The target was an orphan protein from Pseudoalteromonas.

Target sequence: MNKLYYLLVLFLPVVTSAETLTPELFFAKVKLQETTISYTKSMETCFEHTPRVTPSQLEIDKLETELVVDAVYYLHYVALNHCMKDEYIRFLSAVNYYNSLVNRDEWLEVDSFVISALEEEVRGEFEFKQLPEAVQQHFLQLDILKTPFDAATLVMELRGDL

Starting minibinder sequence: DEKKEELLELLEKLMKRLEKREEELIKALEERGGDNGKETAAILRRIFRYRKSPFAAPAVVLARL

Computed backbone of the complex, before any changes:
Amino acid sequence: MNKLYYLLVLFLPVVTSAETLTPELFFAKVKLQETTISYTKSMETCFEHTPRVTPSQLEIDKLETELVVDAVYYLHYVALNHCMKDEYIRFLSAVNYYNSLVNRDEWLEVDSFVISALEEEVRGEFEFKQLPEAVQQHFLQLDILKTPFDAATLVMELRGDL
Amino acid sequence: DEKKEELLELLEKLMKRLEKREEELIKALEERGGDNGKETAAILRRIFRYRKSPFAAPAVVLARL
């Protein structure tokens, strides 16, 4: 038996034990379902079929590998966030609305995941902003890095591990 | 209910596929030995850690609804 089915069974009784479904709570749950669907599908699109980018496509003549890796790491993050941004914002809004209608002990607790993502974004941006200005501008104009791409394979190629 | 189950299966399938590829890459880099492979593995762990956060949040919602 897998863990997800066990969790689903447990949540069915919780739904039926919610004493009253107001129109607002009903719509909040519908909106939660709709935004969770769209966000989950955007993850499939944004994470699964990422094109390969090769070092030659970066036009990085004579740049130190560490600088390129820092830029690639940050811009991979930026591209993923941009790809999912609308769906993610709608999802978080739906969570916040639902939480506003229920007691605190019934809140959907997603803040830890948001905080973890923010910490990585801040660290990546800090590292990118330490790069020489010309290097920053070079990478920011590369269209191939503005949509999700296979950053792991690129980093391995840059470091000579392929 | 049927859509919910399909979404949980999609999310689980995506997470498993990505985690399997990530684990295979990390193991290969660390098992090659040498400082270079381990340094690359550390960089990849940062890349992969960021990606896990988006999957965890919708799983919480689906489990509670």

Nothing was measured at the bench; all structures and effects on binding were predicted by a model.

## Variant 1: A63E

Binder A63, near the end of helix 2, had no steady contact with the target. A63E was predicted to be tolerated without benefit, so the starting design remained the parent sequence. The glutamate found no partner either, which probably explained the indifference, although binder L11 and V61 picked up contacts with target T40 and L32, respectively.

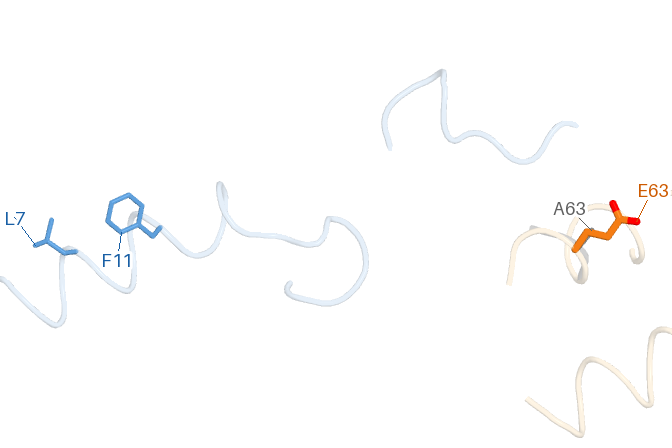
A63E near target L7 and F11, with the old side chain in gray, the new one in orange and target residues in blue. Here and below, any dashes link polar atoms that lie close in one sampled model; the text follows the consensus of the predictions, so the two can differ.

## Variant 2: K4L

K4L replaced a lysine early in helix 1 that made no lasting target contact. Predicted affinity stayed about level, and the edit was not kept. The leucine reached target Q33, but a contact with a polar residue at the rim apparently added little.

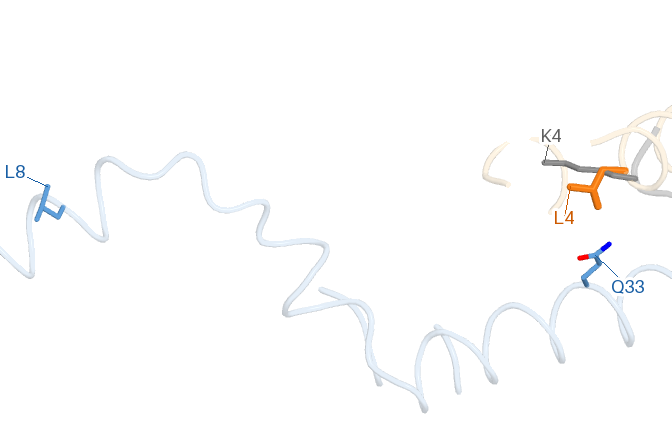
K4L with target L8 and Q33.

## Variant 3: R21P/L25P/I47V

In the parent sequence, binder R21 formed a salt bridge with target D150 and a hydrogen bond to T153. Binder L25 lay against target M156, and binder I47 against target Y73 and A151. R21P/L25P/I47V was predicted to be severely damaging and was dropped.

The variant could not be placed reliably on the target. Proline lacks the backbone NH that helical hydrogen bonding requires, so two of them probably disrupted helix 1. The effect of I47V could not be separated.

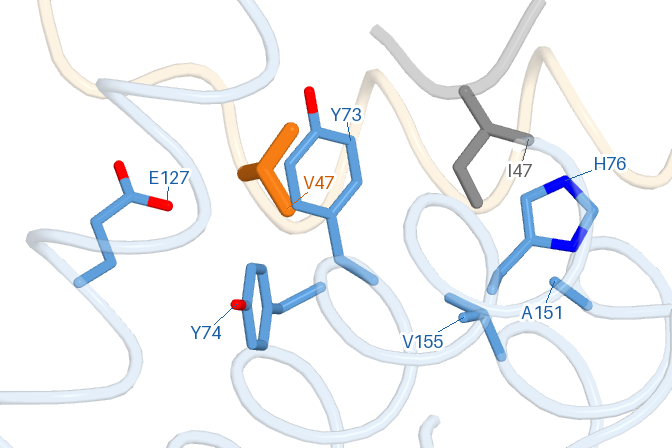
I47V laid onto the parent's pose, with target Y73, H76, A151 and V155.

## Variant 4: V61L

V61L enlarged a helix 2 valine that rested on target F91 and L108. It was expected to reduce affinity and was discarded. Leucine touched the same two residues, so the contacts did not explain the loss; the longer side chain may have fitted the space less well.

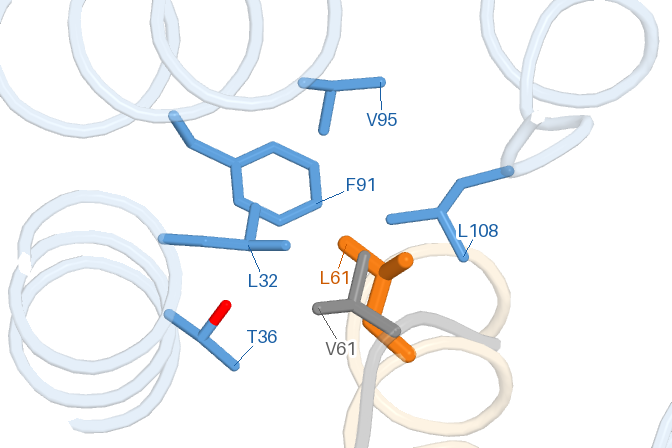
V61L among target L32, T36, F91, V95 and L108.

## Variant 5: R17L/Y50F/L65S

Binder R17 paired with target E48, and the binder's terminal L65 touched target L32. Binder Y50 sat against target Y77, L80 and A117 while hydrogen bonding to N81. Together, R17L/Y50F/L65S was expected to reduce affinity sharply, and the parent sequence stood.

No dependable binding geometry emerged. The edits removed a charge, a hydroxyl and a hydrophobic side chain at once, and any of these could have mattered.

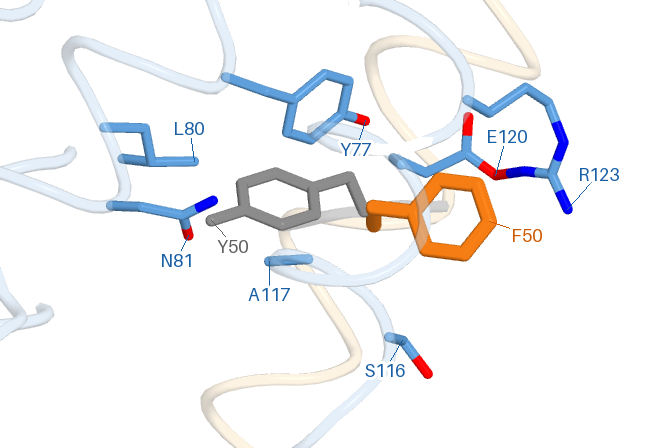
Y50F with target Y77, L80, N81 and A117.

## Variant 6: R32L

Binder R32, late in helix 1, had no consistent partner on the target. R32L was predicted to be damaging and was left behind. Leucine also made no steady contact, and the only gain, binder R64 against target E106, offered no explanation. Possibly the positive charge had been useful near acidic target D161.

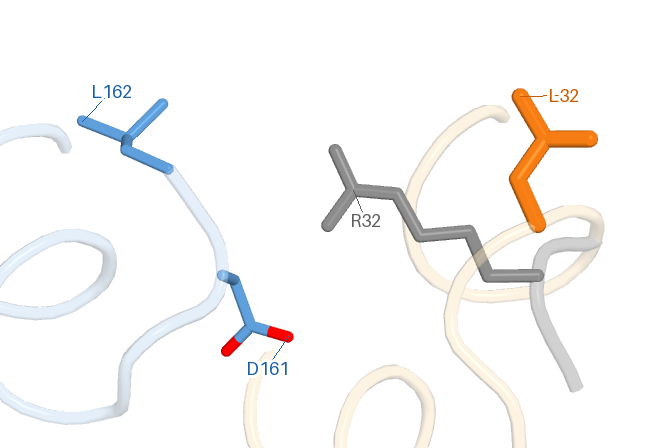
R32L beside target D161 and L162.

## Variant 7: P58A

P58A replaced a proline within helix 2 that contacted target Y39 and M43. The edit was predicted to be advantageous and entered the parent sequence.

Alanine only grazed target T36, T40, M43 and F91. Elsewhere, binder P54 met target Y39, binder R32 met target D161, and binder R46 gained a salt bridge to target E120. Since alanine favors helices, the benefit plausibly came from a more regular or better seated helix 2.

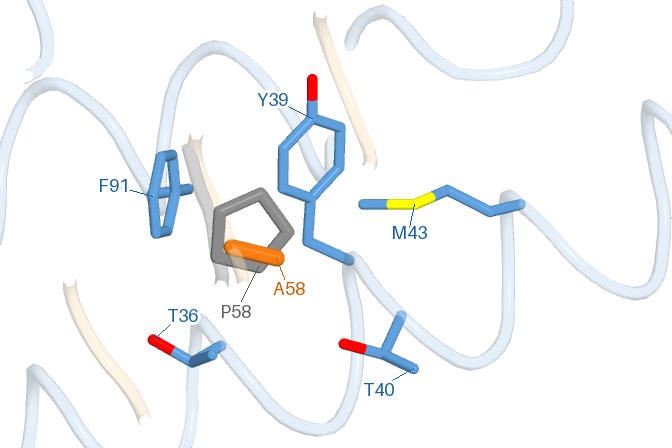
P58A with target T36, Y39, T40, M43 and F91.

## Variant 8: R46F

Binder R46 in helix 2 leaned on and hydrogen bonded to target Y73, with a backbone hydrogen bond to Y77. It also formed salt bridges with target E120 and E127, close to the like-charged R123. R46F left expected affinity essentially unchanged and was not adopted. The ring lay against target Y73 and E120, so aromatic packing and relief from repulsion may have offset the lost polar bonds.

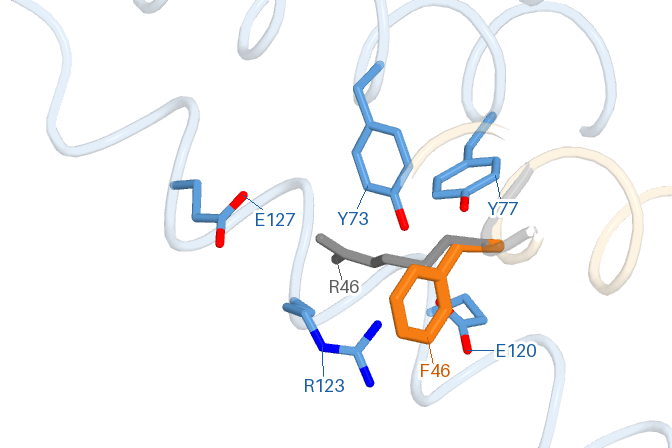
R46F with target Y73, Y77, E120, R123 and E127.

## Variant 9: V61I

V61I added one carbon to the binder valine lying against target F91 and L108. The prediction was that this would be damaging, and valine stayed.

Isoleucine kept both partners and reached target T36, but binder V60 lost target V110 and binder R32 lost target D161. Taken with V61L, this suggested a snug site where extra bulk shifted the binder.

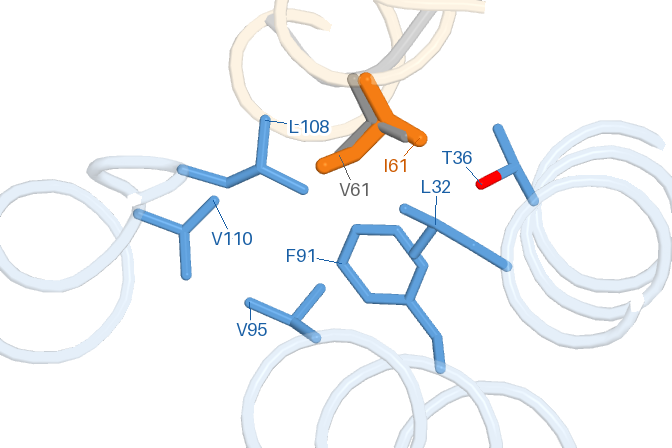
V61I among target T36, F91, L108 and V110.

## Variant 10: R51L/V61L/R64F

Along helix 2, binder R51 touched target H76, and binder V61 touched target F91 and L108. Binder R64 also lay on target L108 and hydrogen bonded to the backbone of E106 and W107. R51L/V61L/R64F was expected to reduce affinity and was not retained.

The new L51 contacted target F47 and H76, L61 merely brushed target T36, and F64 moved to target Y98. Binder N36 lost hydrogen bonds to target R159 and D161. V61L, already unfavorable alone, was a likely contributor, though the other edits were not isolated.

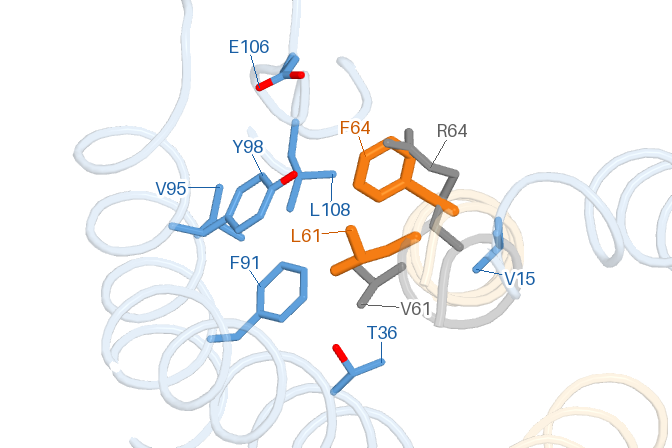
R64F and V61L with target T36, F91, Y98, E106 and L108.

## Variant 11: Y50K/R51L/L65Q

Binder Y50 occupied the site formed by target Y77, L80, N81 and A117. Binder R51 contacted target H76, and binder L65 contacted target L32 and Q33. Y50K/R51L/L65Q was predicted to be damaging, leaving the parent sequence as it was.

Lysine retained only target Y77, leucine again met target F47 and H76, and glutamine made only glancing contacts. Binder N36, R49 and R64 also lost polar interactions. Poorer packing at positions 50 and 65 was a plausible cause, but the share of each edit was unknown.

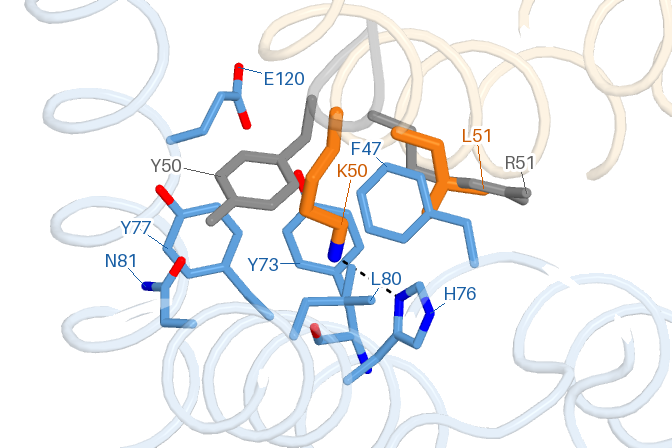
Y50K and R51L with target F47, H76, Y77, L80 and N81.

## Variant 12: L29R/L62T/R64Y

Binder L29 rested on target D161 and binder L62 on target T36, while binder R64 engaged target L108 and the backbone of E106 and W107. L29R/L62T/R64Y was predicted to be tolerated but brought no gain and was set aside.

Arginine lay along target M156 and hydrogen bonded to the D161 backbone. Threonine scarcely reached target T36, and tyrosine kept target L108 without the backbone bonds. Contacts also came and went elsewhere, so gains and losses may have cancelled.

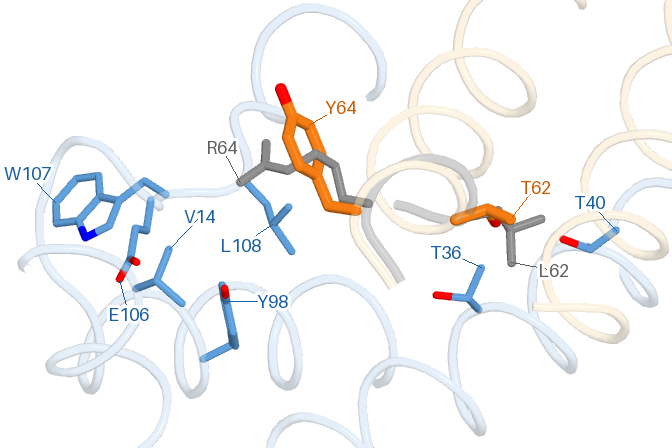
R64Y and L62T with target T36, E106, W107 and L108.

## Variant 13: R51M

R51M changed the arginine in the middle of helix 2 that lay against target H76. It was expected to enhance affinity and was carried forward alongside P58A.

Methionine kept the contact with target H76, and binder R32 gained a hydrogen bond to the backbone of target G160. The arginine at 51 had formed no salt bridge, so a flexible neutral side chain probably offered similar packing without the cost of burying a charge. Leucine here had appeared only with other edits, which prevented a fair comparison.

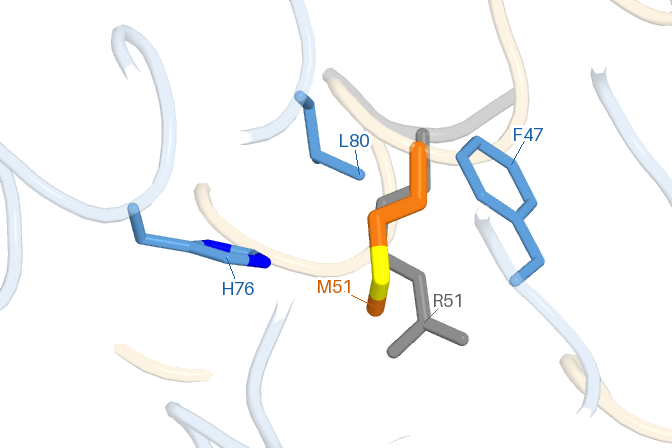
R51M with target F47, H76 and L80.

## Variant 14: N36S

At the start of helix 2, binder N36 hydrogen bonded to target R159 and D161. N36S was predicted to be neutral, and asparagine was retained. Serine made just a backbone hydrogen bond to target R159, suggesting that the asparagine's full network was dispensable.

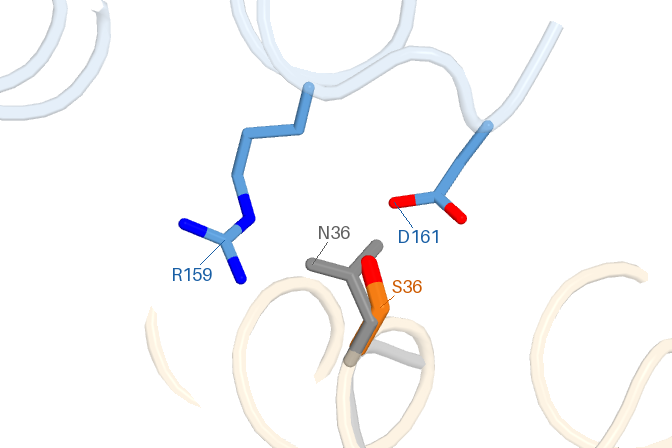
N36S beside target R159 and D161.

## Variant 15: L11N/K13R/F55V

In helix 1, binder L11 touched target T40 and binder K13 paired with target E48. In helix 2, binder F55 covered target M43 and F47. Affinity was expected to be reduced by L11N/K13R/F55V, and none of the edits was kept.

Arginine formed a salt bridge with target E44 instead, while neither asparagine nor valine held a steady contact. Lost hydrophobic packing seemed a likelier cause than the exchanged ion pair, although no edit was tested alone.

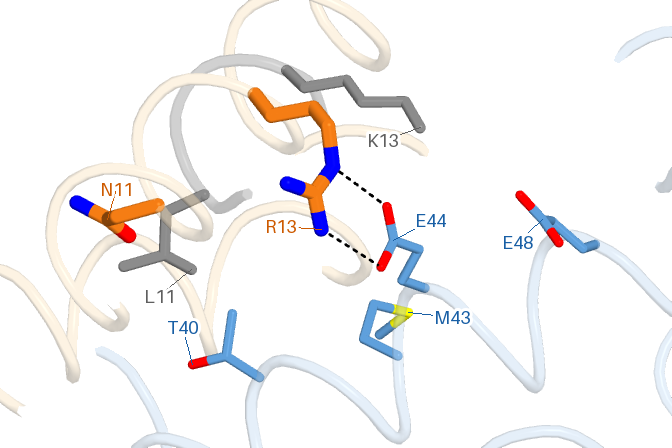
K13R and L11N with target T40, M43, E44 and E48.

## Variant 16: L14I

Binder L14 in helix 1 sat against target M43 and E44. L14I was predicted to be tolerated, with no advantage, and did not enter the parent sequence. Isoleucine kept only target E44, so the exact shape of this hydrophobic residue appeared to matter little.

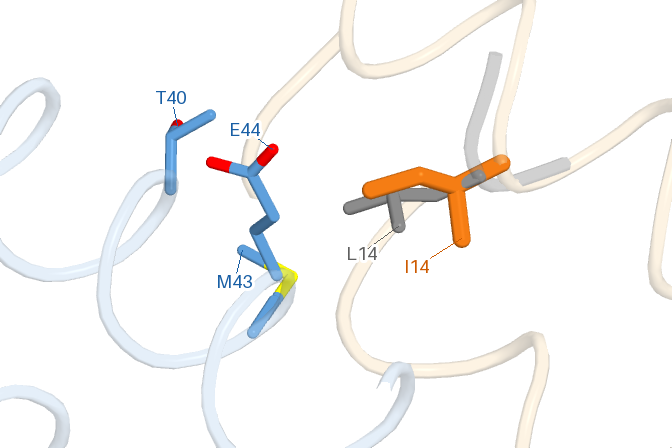
L14I with target T40, M43 and E44.

## Variant 17: D1N/L7T/A28I

Neither the binder's terminal D1 nor A28 in helix 1 had a steady target contact, while binder L7 lay on target I37 and T40. D1N/L7T/A28I was predicted to be advantageous, and all three edits joined the parent sequence.

Asparagine lightly brushed target Q33, threonine preserved both of the leucine's contacts, and isoleucine reached target M156. Added hydrophobic cover on that methionine was a reasonable explanation, but the gain could be assigned only to the combination.

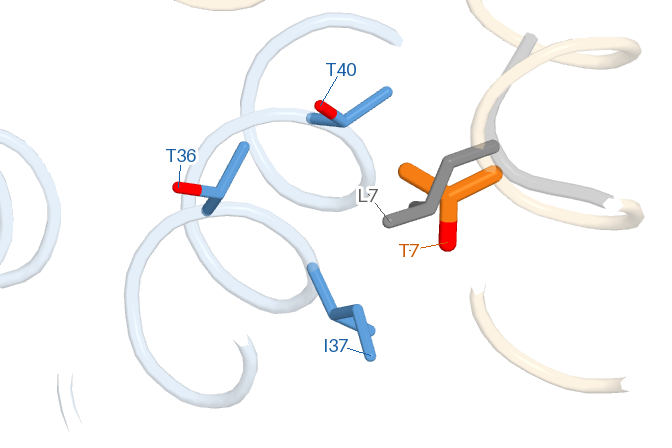
L7T with target T36, I37 and T40.

## Variant 18: N36I/I43Q/L62K

Binder N36 hydrogen bonded to target R159 and D161, binder I43 nestled against target V155 and R159, and binder L62 touched target T36. N36I/I43Q/L62K was expected to reduce affinity greatly and was rejected.

The modelled complex was too uncertain to yield contacts. Making two packing residues polar while removing a hydrogen bonding side chain may have loosened helix 2 at several points.

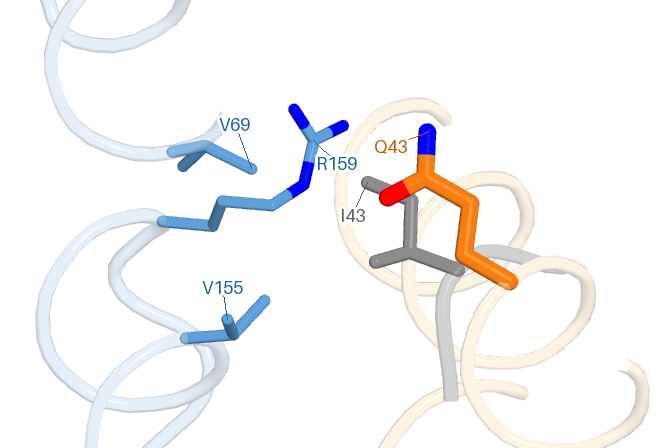
I43Q laid onto the parent's pose, with target V69, V155 and R159.

## Final design

The best design was variant 17, carrying D1N/L7T/A28I/R51M/P58A. Together these edits were expected to enhance affinity greatly over the starting design.

Final sequence: NEKKEETLELLEKLMKRLEKREEELIKILEERGGDNGKETAAILRRIFRYMKSPFAAAAVVLARL

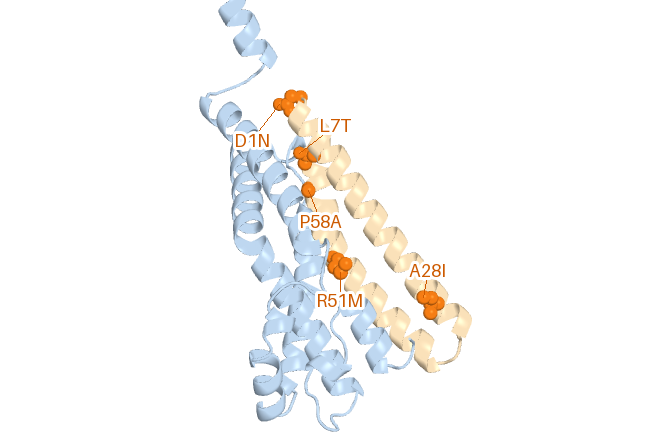
The final complex, with the target in pale blue, the binder in pale orange and side chains that differ from the start as orange spheres.

## What the predictions favored

The predictions favored two unbroken helices presenting a long hydrophobic face. At one end, binder L25, I28, L29, I43, L44, I47 and F48 covered the target patch around A151, A152, V155 and M156. In the middle, binder Y50 supplied a ring for target Y77 and L80 and a hydroxyl for N81, while binder L18, M51 and F55 gathered around target F47. At the other end, binder A57, V60 and V61 met target F91, V110 and F113. Single edits gave the clearest preferences: alanine over proline at binder position 58, methionine over arginine at 51, valine over leucine or isoleucine at 61, and arginine over leucine at 32.

Polar contacts bordered this face in the model. Binder R17 and R21 paired with target E48 and D150, and binder R32, N36, E39 and T40 engaged target R159 or D161. Binder positions 4, 14, 36, 46 and 63 each accepted a single substitution with little predicted effect.

The predictions argued against extra bulk at binder position 61 and, from combined edits only, against prolines in helix 1, replacing Y50, and making packing residues such as L11, I43, F55 and L65 smaller or polar.